# Tuning a minibinder against an ArnR1-like winged helix protein

The target is an archaeal ArnR1-like winged helix-turn-helix domain-containing protein, possibly just one domain of it. The site centres on its N-terminal helices and neighbouring C-terminal tail, and the binder is a helical minibinder of 77 residues. Every structure and outcome here is a computed prediction, with no experimental check behind it.

Target sequence: MSDIGIVLSNPLRAKIFKAICEGEDPENVAKRARIPTLLLKREIDFLIEKGIIELSDNRYVPTEKGRKIYESIEW

Starting binder: QALSDEELAFLDEEYLKSYILIYKTLSKTGGSDEAMAKAYQIVYQPLKDNGYSDKQAERILRKAERLIKKLLKAKKQ

In silico complex, binder last:
């Protein structure tokens, strides 16, 4: 599955990823979209496992791979 | 027991948005028909993984294709 597909094939994952790349706290997006905390954690863990985001200085930020994916998507 | 009608309607809309974003992204650098076919392939398996039958997944993806074609036609006007 393409990198774009990894992120965009799950719509909640796409929302969480977009927020992280734009510097927003993903918990704020989860509150607005009524995403359960357990599901938020699962999608964050998935994105970390795929090397798309990372935890840096107590914040989730995109990796270089993540930034390239974000820039390729026609939001 | 299968998903309720309300749950299906909500998830249907979310997967339609997913299809549209993939189509928009792929169609920037490729043909429209190819982008639709790839978006179909990319979204089909996640639908199945989330409990959709083949028929339900096909219904959502055909709806998404129809919406894309409608939007393309509206742009010409």
């Amino acid at each position: 599955m393409s990198d774009i597909g990894i992120v965009l094939s799950n719509p909640l994952r796409a929302k969480i990823f977009k927020a992280i790349c734009e510097g927003e706290d993903p918990e704020n997006v989860a509150k607005r979209a009524r995403i359960p905390t357990l599901l938020l954690k699962r999608e964050i863990d998935f994105l970390i496992e795929k090397g798309i985001i990372e935890l840096s200085d107590n914040r989730y930020v995109p990796t270089e791979k993540g930034r390239k994916i974000y820039e390729s998507i026609e939001w | 027991q299968a998903l309720s009608d309300e749950e299906l309607a909500f998830l249907d809309e979310e997967y339609l948005k997913s299809y549209i974003l993939i189509y928009k992204t792929l169609s920037k650098t490729g043909g429209s028909d190819e982008a639709m076919a790839k978006a179909y392939q990319i979204v089909y398996q996640p639908l199945k993984d989330n409990g959709y039958s083949d028929k339900q997944a096909e219904r959502i993806l055909r709806k998404a294709e129809r919406l894309i074609k409608k939007l393309l036609k509206a742009k010409k006007q």

At the outset, binder helix 1 lies across target Ile4, Leu8 and Pro11 and meets the tail at Ile73, Glu74 and Trp75, while helix 2 touches target Ser9. Each candidate is made from the best design so far, the incumbent, and compared with it.

## Helix 1 over target Leu8

The first candidate is S18L/I42S. Binder Ser18 hydrogen-bonds to the backbone of target Leu8 and rests against Pro11, while binder Ile42, on helix 2, only grazes target Met1, Ser2, Gly5 and Ser9. Given these mutations, the variant is expected to fall short of the incumbent in binding. It has no reliable bound arrangement, so new contacts cannot be read. Leucine lacks serine's hydrogen-bonding group, which is a plausible cause, though I42S may contribute.

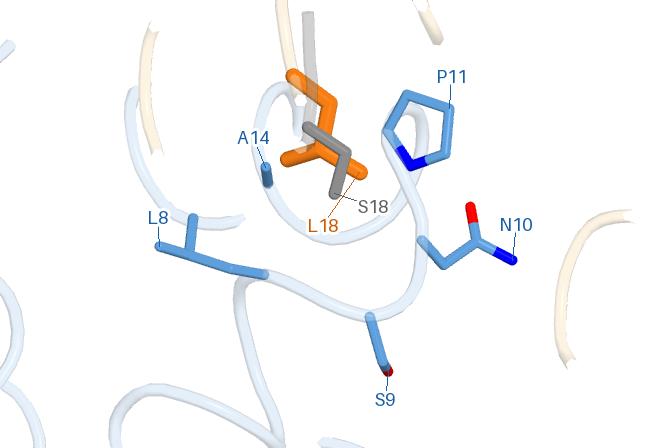
S18L beside target Leu8, Asn10 and Pro11, with the old side chain gray, the new one orange and target residues blue. Throughout, dashed lines are the polar contacts of just the one model drawn; the text goes by what most predictions agree on, which may be fewer bonds.

L21V/I22F/T25H alters three neighbours on helix 1. Binder Leu21 touches target Leu8 and Trp75, binder Ile22 touches the same leucine, and binder Thr25 sits against target Ile4 and Ile73 while hydrogen-bonding to the Glu74 backbone. Applied to the incumbent, the set is predicted to disfavor binding. Again the binder cannot be placed with confidence. Shrinking one side chain and enlarging two probably spoils the fit to this hydrophobic patch.

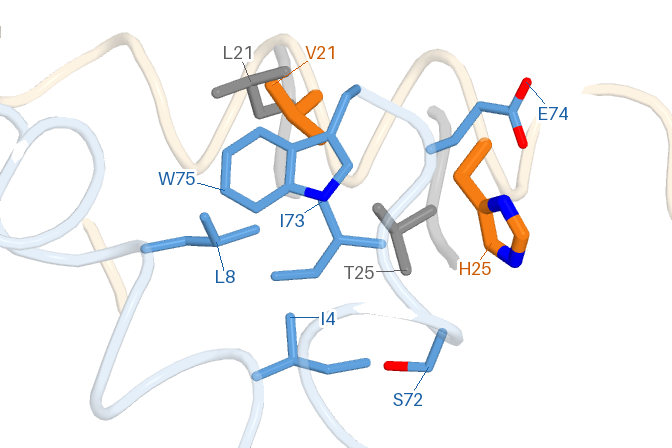
T25H and L21V, laid onto the earlier design's pose, near target Ile4, Leu8, Ile73, Glu74 and Trp75.

## Helix 2 near target Ser9

Next comes P46G/N50E. Binder Pro46 leans on target Ser9, and binder Asn50 has no consistent partner. Incorporating the pair is predicted to boost affinity greatly, and this candidate becomes the incumbent.

Binder Glu50 now hydrogen-bonds to target Asn10 and forms a salt bridge with Arg42, despite the like charge of target Glu43 nearby. Gly46 hardly reaches target Ser9, but binder Leu21 picks up target Ile73 and binder Gln45 picks up target Met1. Binder Lys17 also ceases to sit close to target Lys15. The new polar contacts are an attractive explanation, yet removing a proline may also let helix 2 settle better, and the two effects are not separated.

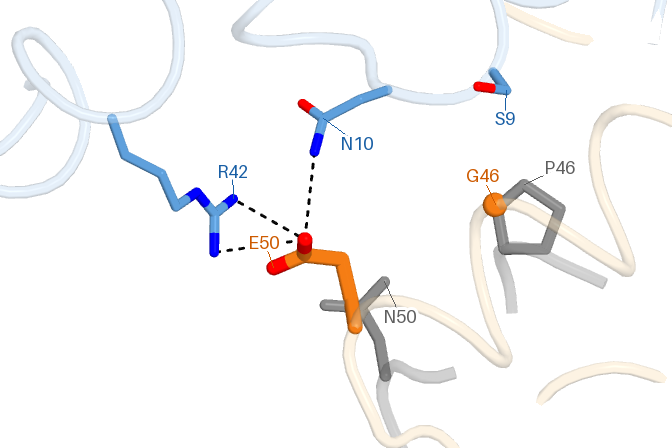
N50E and P46G with target Ser9, Asn10 and Arg42.

## Helix 1 against the target's tail and Ile4

In D12S/L21I/K24R, binder Asp12 starts without a steady contact, Leu21 touches target Leu8, Ile73 and Trp75, and binder Lys24 lies along target Glu74, hydrogen-bonding to the backbone there and at Trp75. Compared with the incumbent, these mutations produce tighter predicted binding, and all three are carried forward.

Binder Ile21 keeps target Leu8 and Trp75 but drops Ile73, and binder Arg24 repeats the lysine's interactions. Arginine offers backbone carbonyls more hydrogen-bond donors, which could help, but the contacts themselves do not explain the gain.

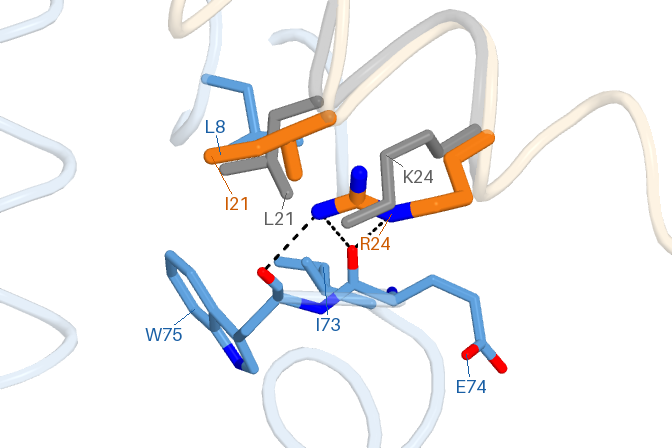
L21I and K24R against target Leu8, Ile73, Glu74 and Trp75.

I20A/L26F/G31S replaces binder Leu26, which touches target Ile4, and two residues without lasting contacts. The computed verdict is an equivalent binder, so the incumbent stays. Phe26 still meets target Ile4, suggesting that either hydrophobic side chain serves. Binder Arg24 loses its packing against target Glu74 and binder Lys17 approaches target Lys15, at no evident net cost.

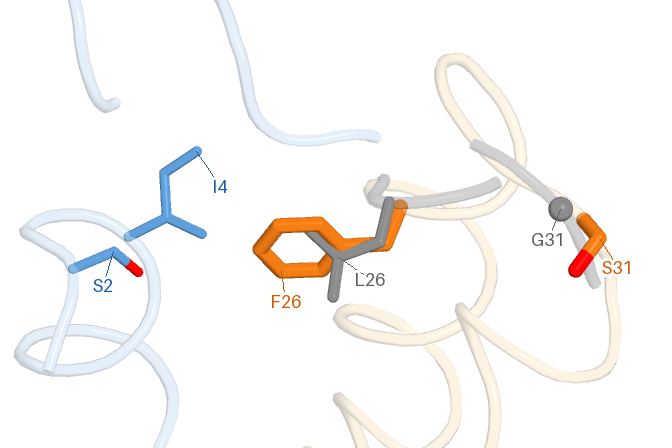
L26F and G31S, with target Ser2 and Ile4.

I22Q/T25L changes binder Ile22, on target Leu8, and binder Thr25, which combines packing on target Ile4 and Ile73 with a hydrogen bond to the Glu74 backbone. Assessed against the target, this variant shows a large predicted loss in affinity. No dependable pose emerges. Glutamine would put a polar amide against a leucine, and the side chain of binder Leu25 cannot hydrogen-bond, so either could be responsible.

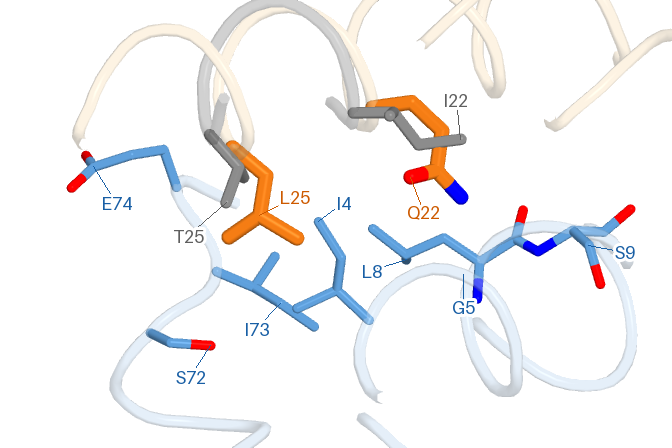
T25L and I22Q, laid onto the earlier design's pose, near target Ile4, Leu8, Ile73 and Glu74.

## The binder's outer surface

Q1D/K70R/L71R alters the binder's N-terminus and helix 3, where none of the old residues steadily contacts the target. With these mutations, the variant is expected to roughly equal the incumbent, and it is not kept. The replacements also stay out of the interface, which probably explains the indifference.

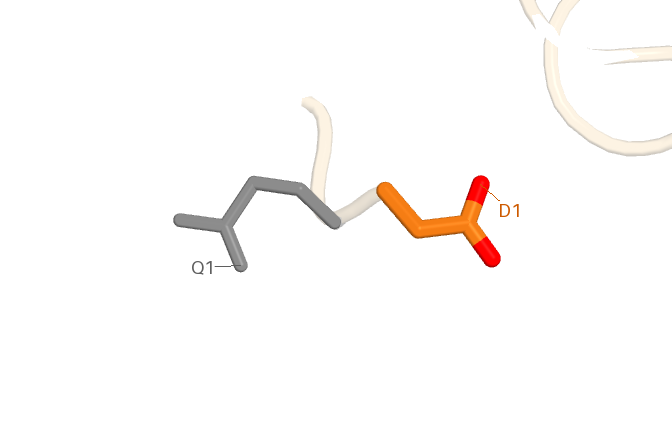
Q1D, with no target residue close enough to draw.

## Helix 1 along target Leu8, Pro11 and Lys15

In E14L/S18N, binder Glu14 begins against target Pro11 with a salt bridge to Lys15, and binder Ser18 bonds to the target Leu8 backbone. Applied to the incumbent, the pair is modelled as binding-neutral and is left behind. Leu14 keeps target Pro11 but gives up the salt bridge, while binder Asn18 preserves the backbone hydrogen bond and also touches that proline. Asparagine seems able to do serine's job, and the salt bridge looks dispensable, unless the two changes offset each other.

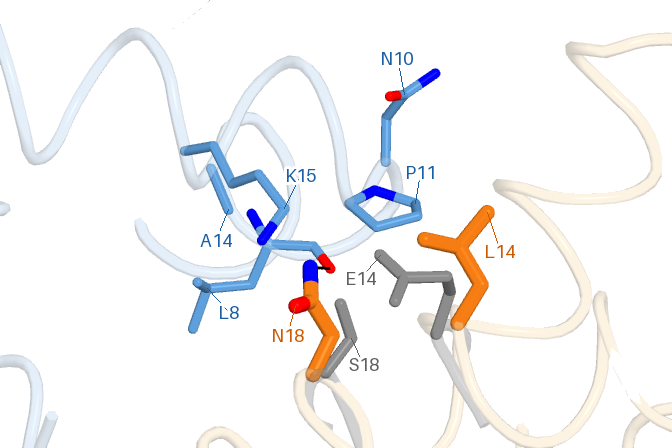
S18N and E14L with target Leu8, Pro11 and Lys15.

I22A/Y44F trims binder Ile22, which rests on target Leu8, and changes binder Tyr44, which has no regular partner. Incorporating both is predicted to leave affinity about where it is. Ala22 only brushes target Leu8, but binder Ile42 now packs against that residue, so helix 2 may be making up for the missing bulk. Binder Lys17 again sits near target Lys15.

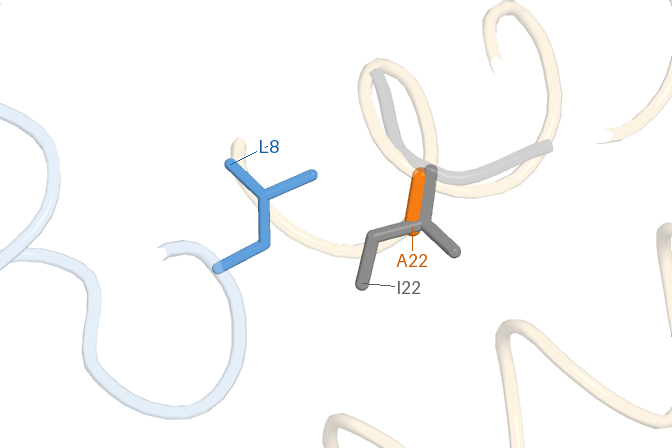
I22A next to target Leu8.

K17E/I22A, made from the same incumbent, pairs that trim beside target Leu8 with a charge reversal at binder Lys17, which has no steady contact. The combination produces equivalent predicted binding. Once more Ala22 barely reaches target Leu8 and binder Ile42 gains the contact. Glu17 only skims target Lys15 and forms no salt bridge, which may be why matching the charges brings no clear benefit.

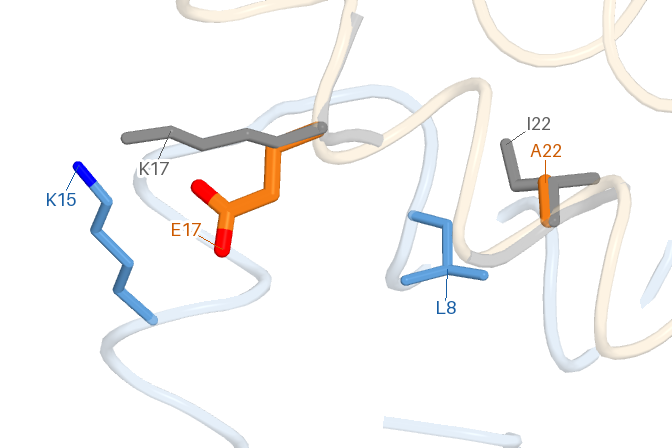
I22A and K17E with target Leu8 and Lys15.

S18T/L26F/E58K involves binder Ser18, bonded to the target Leu8 backbone, binder Leu26, against target Ile4, and binder Glu58, off the interface on helix 3. The predicted verdict is a severely impaired binder. Thr18 touches target Leu8 but loses the hydrogen bond, while Phe26 retains target Ile4.

Since L26F is tolerated in an earlier candidate, suspicion falls on S18T. Threonine has a hydroxyl, but its extra methyl may keep that group from pointing at the backbone. An effect of E58K on the binder's fold cannot be excluded.

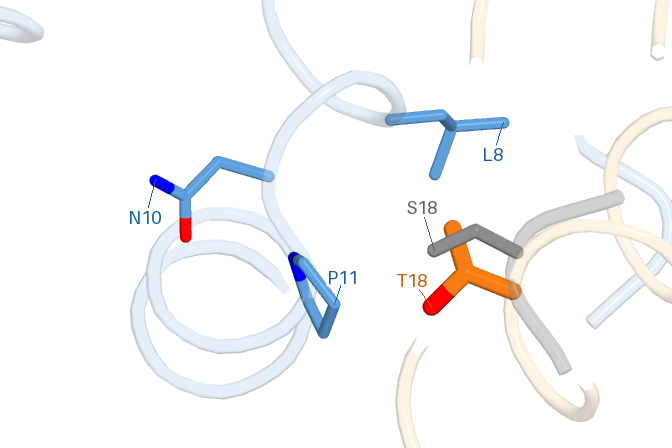
S18T beside target Leu8, Asn10 and Pro11.

## The flanks of the site and the supporting helices

L26F/R62K/K69E revisits binder Leu26, on target Ile4, along with two helix 3 residues outside the interface. Against the target, this variant shows essentially no change in computed affinity and is not adopted. Phe26 maintains the contact with target Ile4, although binder Glu14 slips off target Pro11. This supports the view that position 26 has room for a ring but gains little from it.

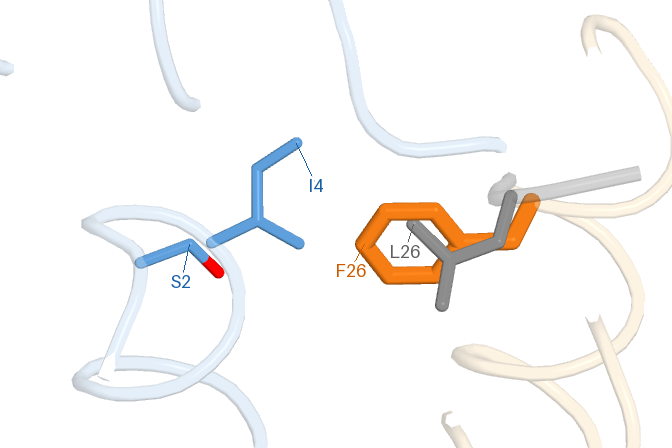
L26F near target Ser2 and Ile4.

Y15N/E50D shortens two binder side chains. Tyr15 lies against target Pro11, and binder Glu50 engages target Asn10 and Arg42, close to Glu43. Given this pair, the variant is expected to fall far short of the incumbent. Asn15 scarcely touches target Pro11, whereas Asp50 keeps both the hydrogen bond and the salt bridge and is no longer close to target Glu43. Aromatic rings pack well on proline, so losing the tyrosine is the likelier cause, though the shorter aspartate may also strain the geometry.

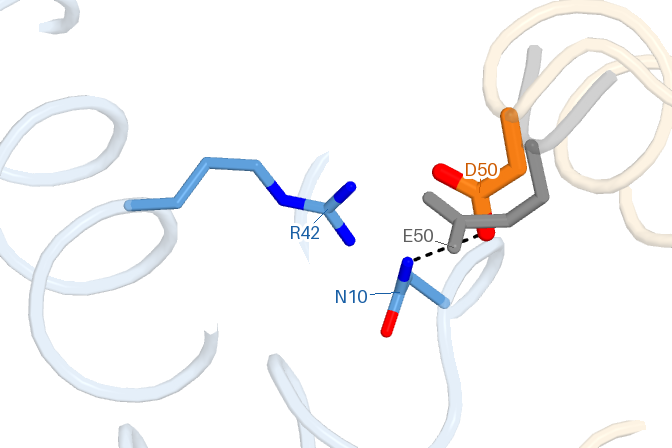
E50D with target Asn10 and Arg42.

D5P/S27R/V43G changes three helical binder residues, none in steady contact with the target. Applied to the incumbent, it is predicted to strongly disfavor binding. The replacements make no steady contacts either, and binder Ser18 even gains packing on target Pro11, so the contacts offer no explanation. Proline can disrupt a helix and glycine removes side-chain support, so the damage may be to the binder's own structure.

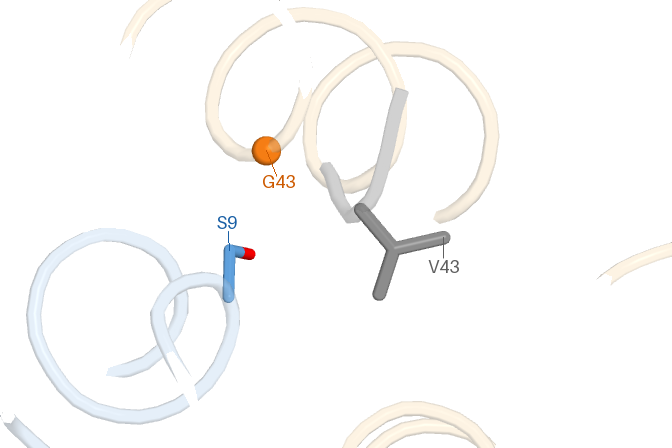
V43G, with target Ser9.

## The patches around target Leu8 and Arg42

I22M/A37S puts a longer side chain in place of binder Ile22, on target Leu8, and changes binder Ala37, which lacks a stable contact. Incorporating the two is predicted to reduce affinity. Met22 reaches target Ile4 and Gly5 as well as Leu8, but binder Leu26 loses target Ile4 and binder Lys17 nears target Lys15. Methionine may be crowding out its neighbour, so touching more residues need not mean fitting better. Ser37 stays off the target, though an indirect effect is possible.

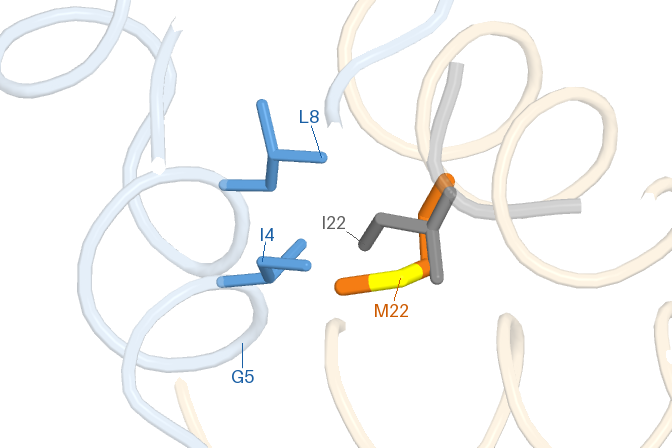
I22M against target Ile4, Gly5 and Leu8.

S18V/R24N/E50D alters three polar contacts: binder Ser18 with the target Leu8 backbone, binder Arg24 with the backbone of target Glu74 and Trp75, and binder Glu50 with target Asn10 and Arg42. Compared with the incumbent, it produces much looser predicted binding. The binder's placement is too uncertain to read contacts from. Valine cannot supply serine's hydrogen bond and the other two replacements have less reach, so several anchors may weaken together.

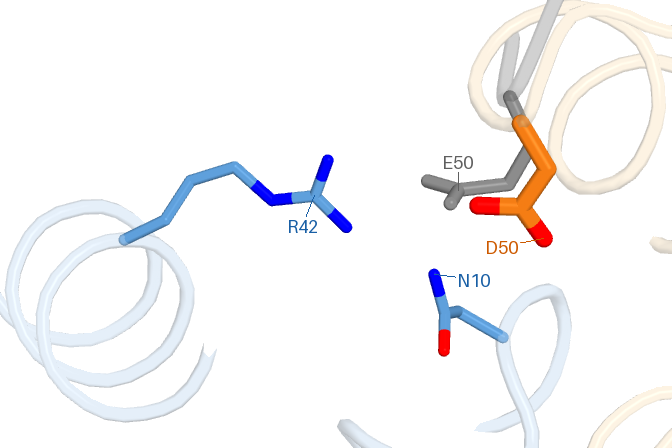
E50D, laid onto the earlier design's pose, near target Asn10 and Arg42.

## The interface as a whole

The best design carries P46G/N50E and D12S/L21I/K24R. It has a confidently modelled interface and is predicted to bind far better than the start.

Final binder: QALSDEELAFLSEEYLKSYIIIYRTLSKTGGSDEAMAKAYQIVYQGLKDEGYSDKQAERILRKAERLIKKLLKAKKQ

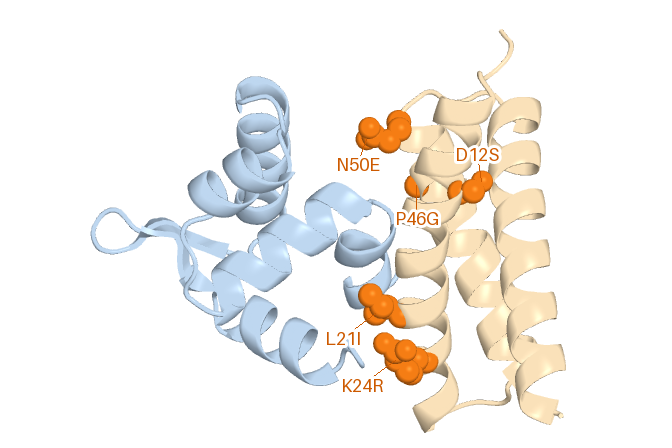
The final complex, with the target pale blue, the binder pale orange and side chains that differ from the start as orange spheres.

The predictions favor a helix that covers the target's hydrophobic patch and hydrogen-bonds to the exposed backbone around it. Binder position 18 suits a small donor aimed at the target Leu8 backbone, either serine or asparagine. Binder Tyr15 on target Pro11, Ile21 on target Leu8 and Trp75, and binder Arg24, Thr25 and Lys28 along the target's tail are worth keeping. Binder position 22 accepts isoleucine or alanine, and position 26 leucine or phenylalanine. On helix 2, where Ile42 rests on target Gly5 and Ser9, the favored combination is binder Gly46 with Glu50, the latter reaching target Asn10 and Arg42.

The predictions disfavor candidates with leucine, valine or threonine at binder position 18, longer side chains at 22, a replacement for Thr25 or Tyr15, or aspartate at 50, although each of these arrives with other mutations. They also suggest caution with new prolines and glycines elsewhere in the helices, even at positions that do not touch the target.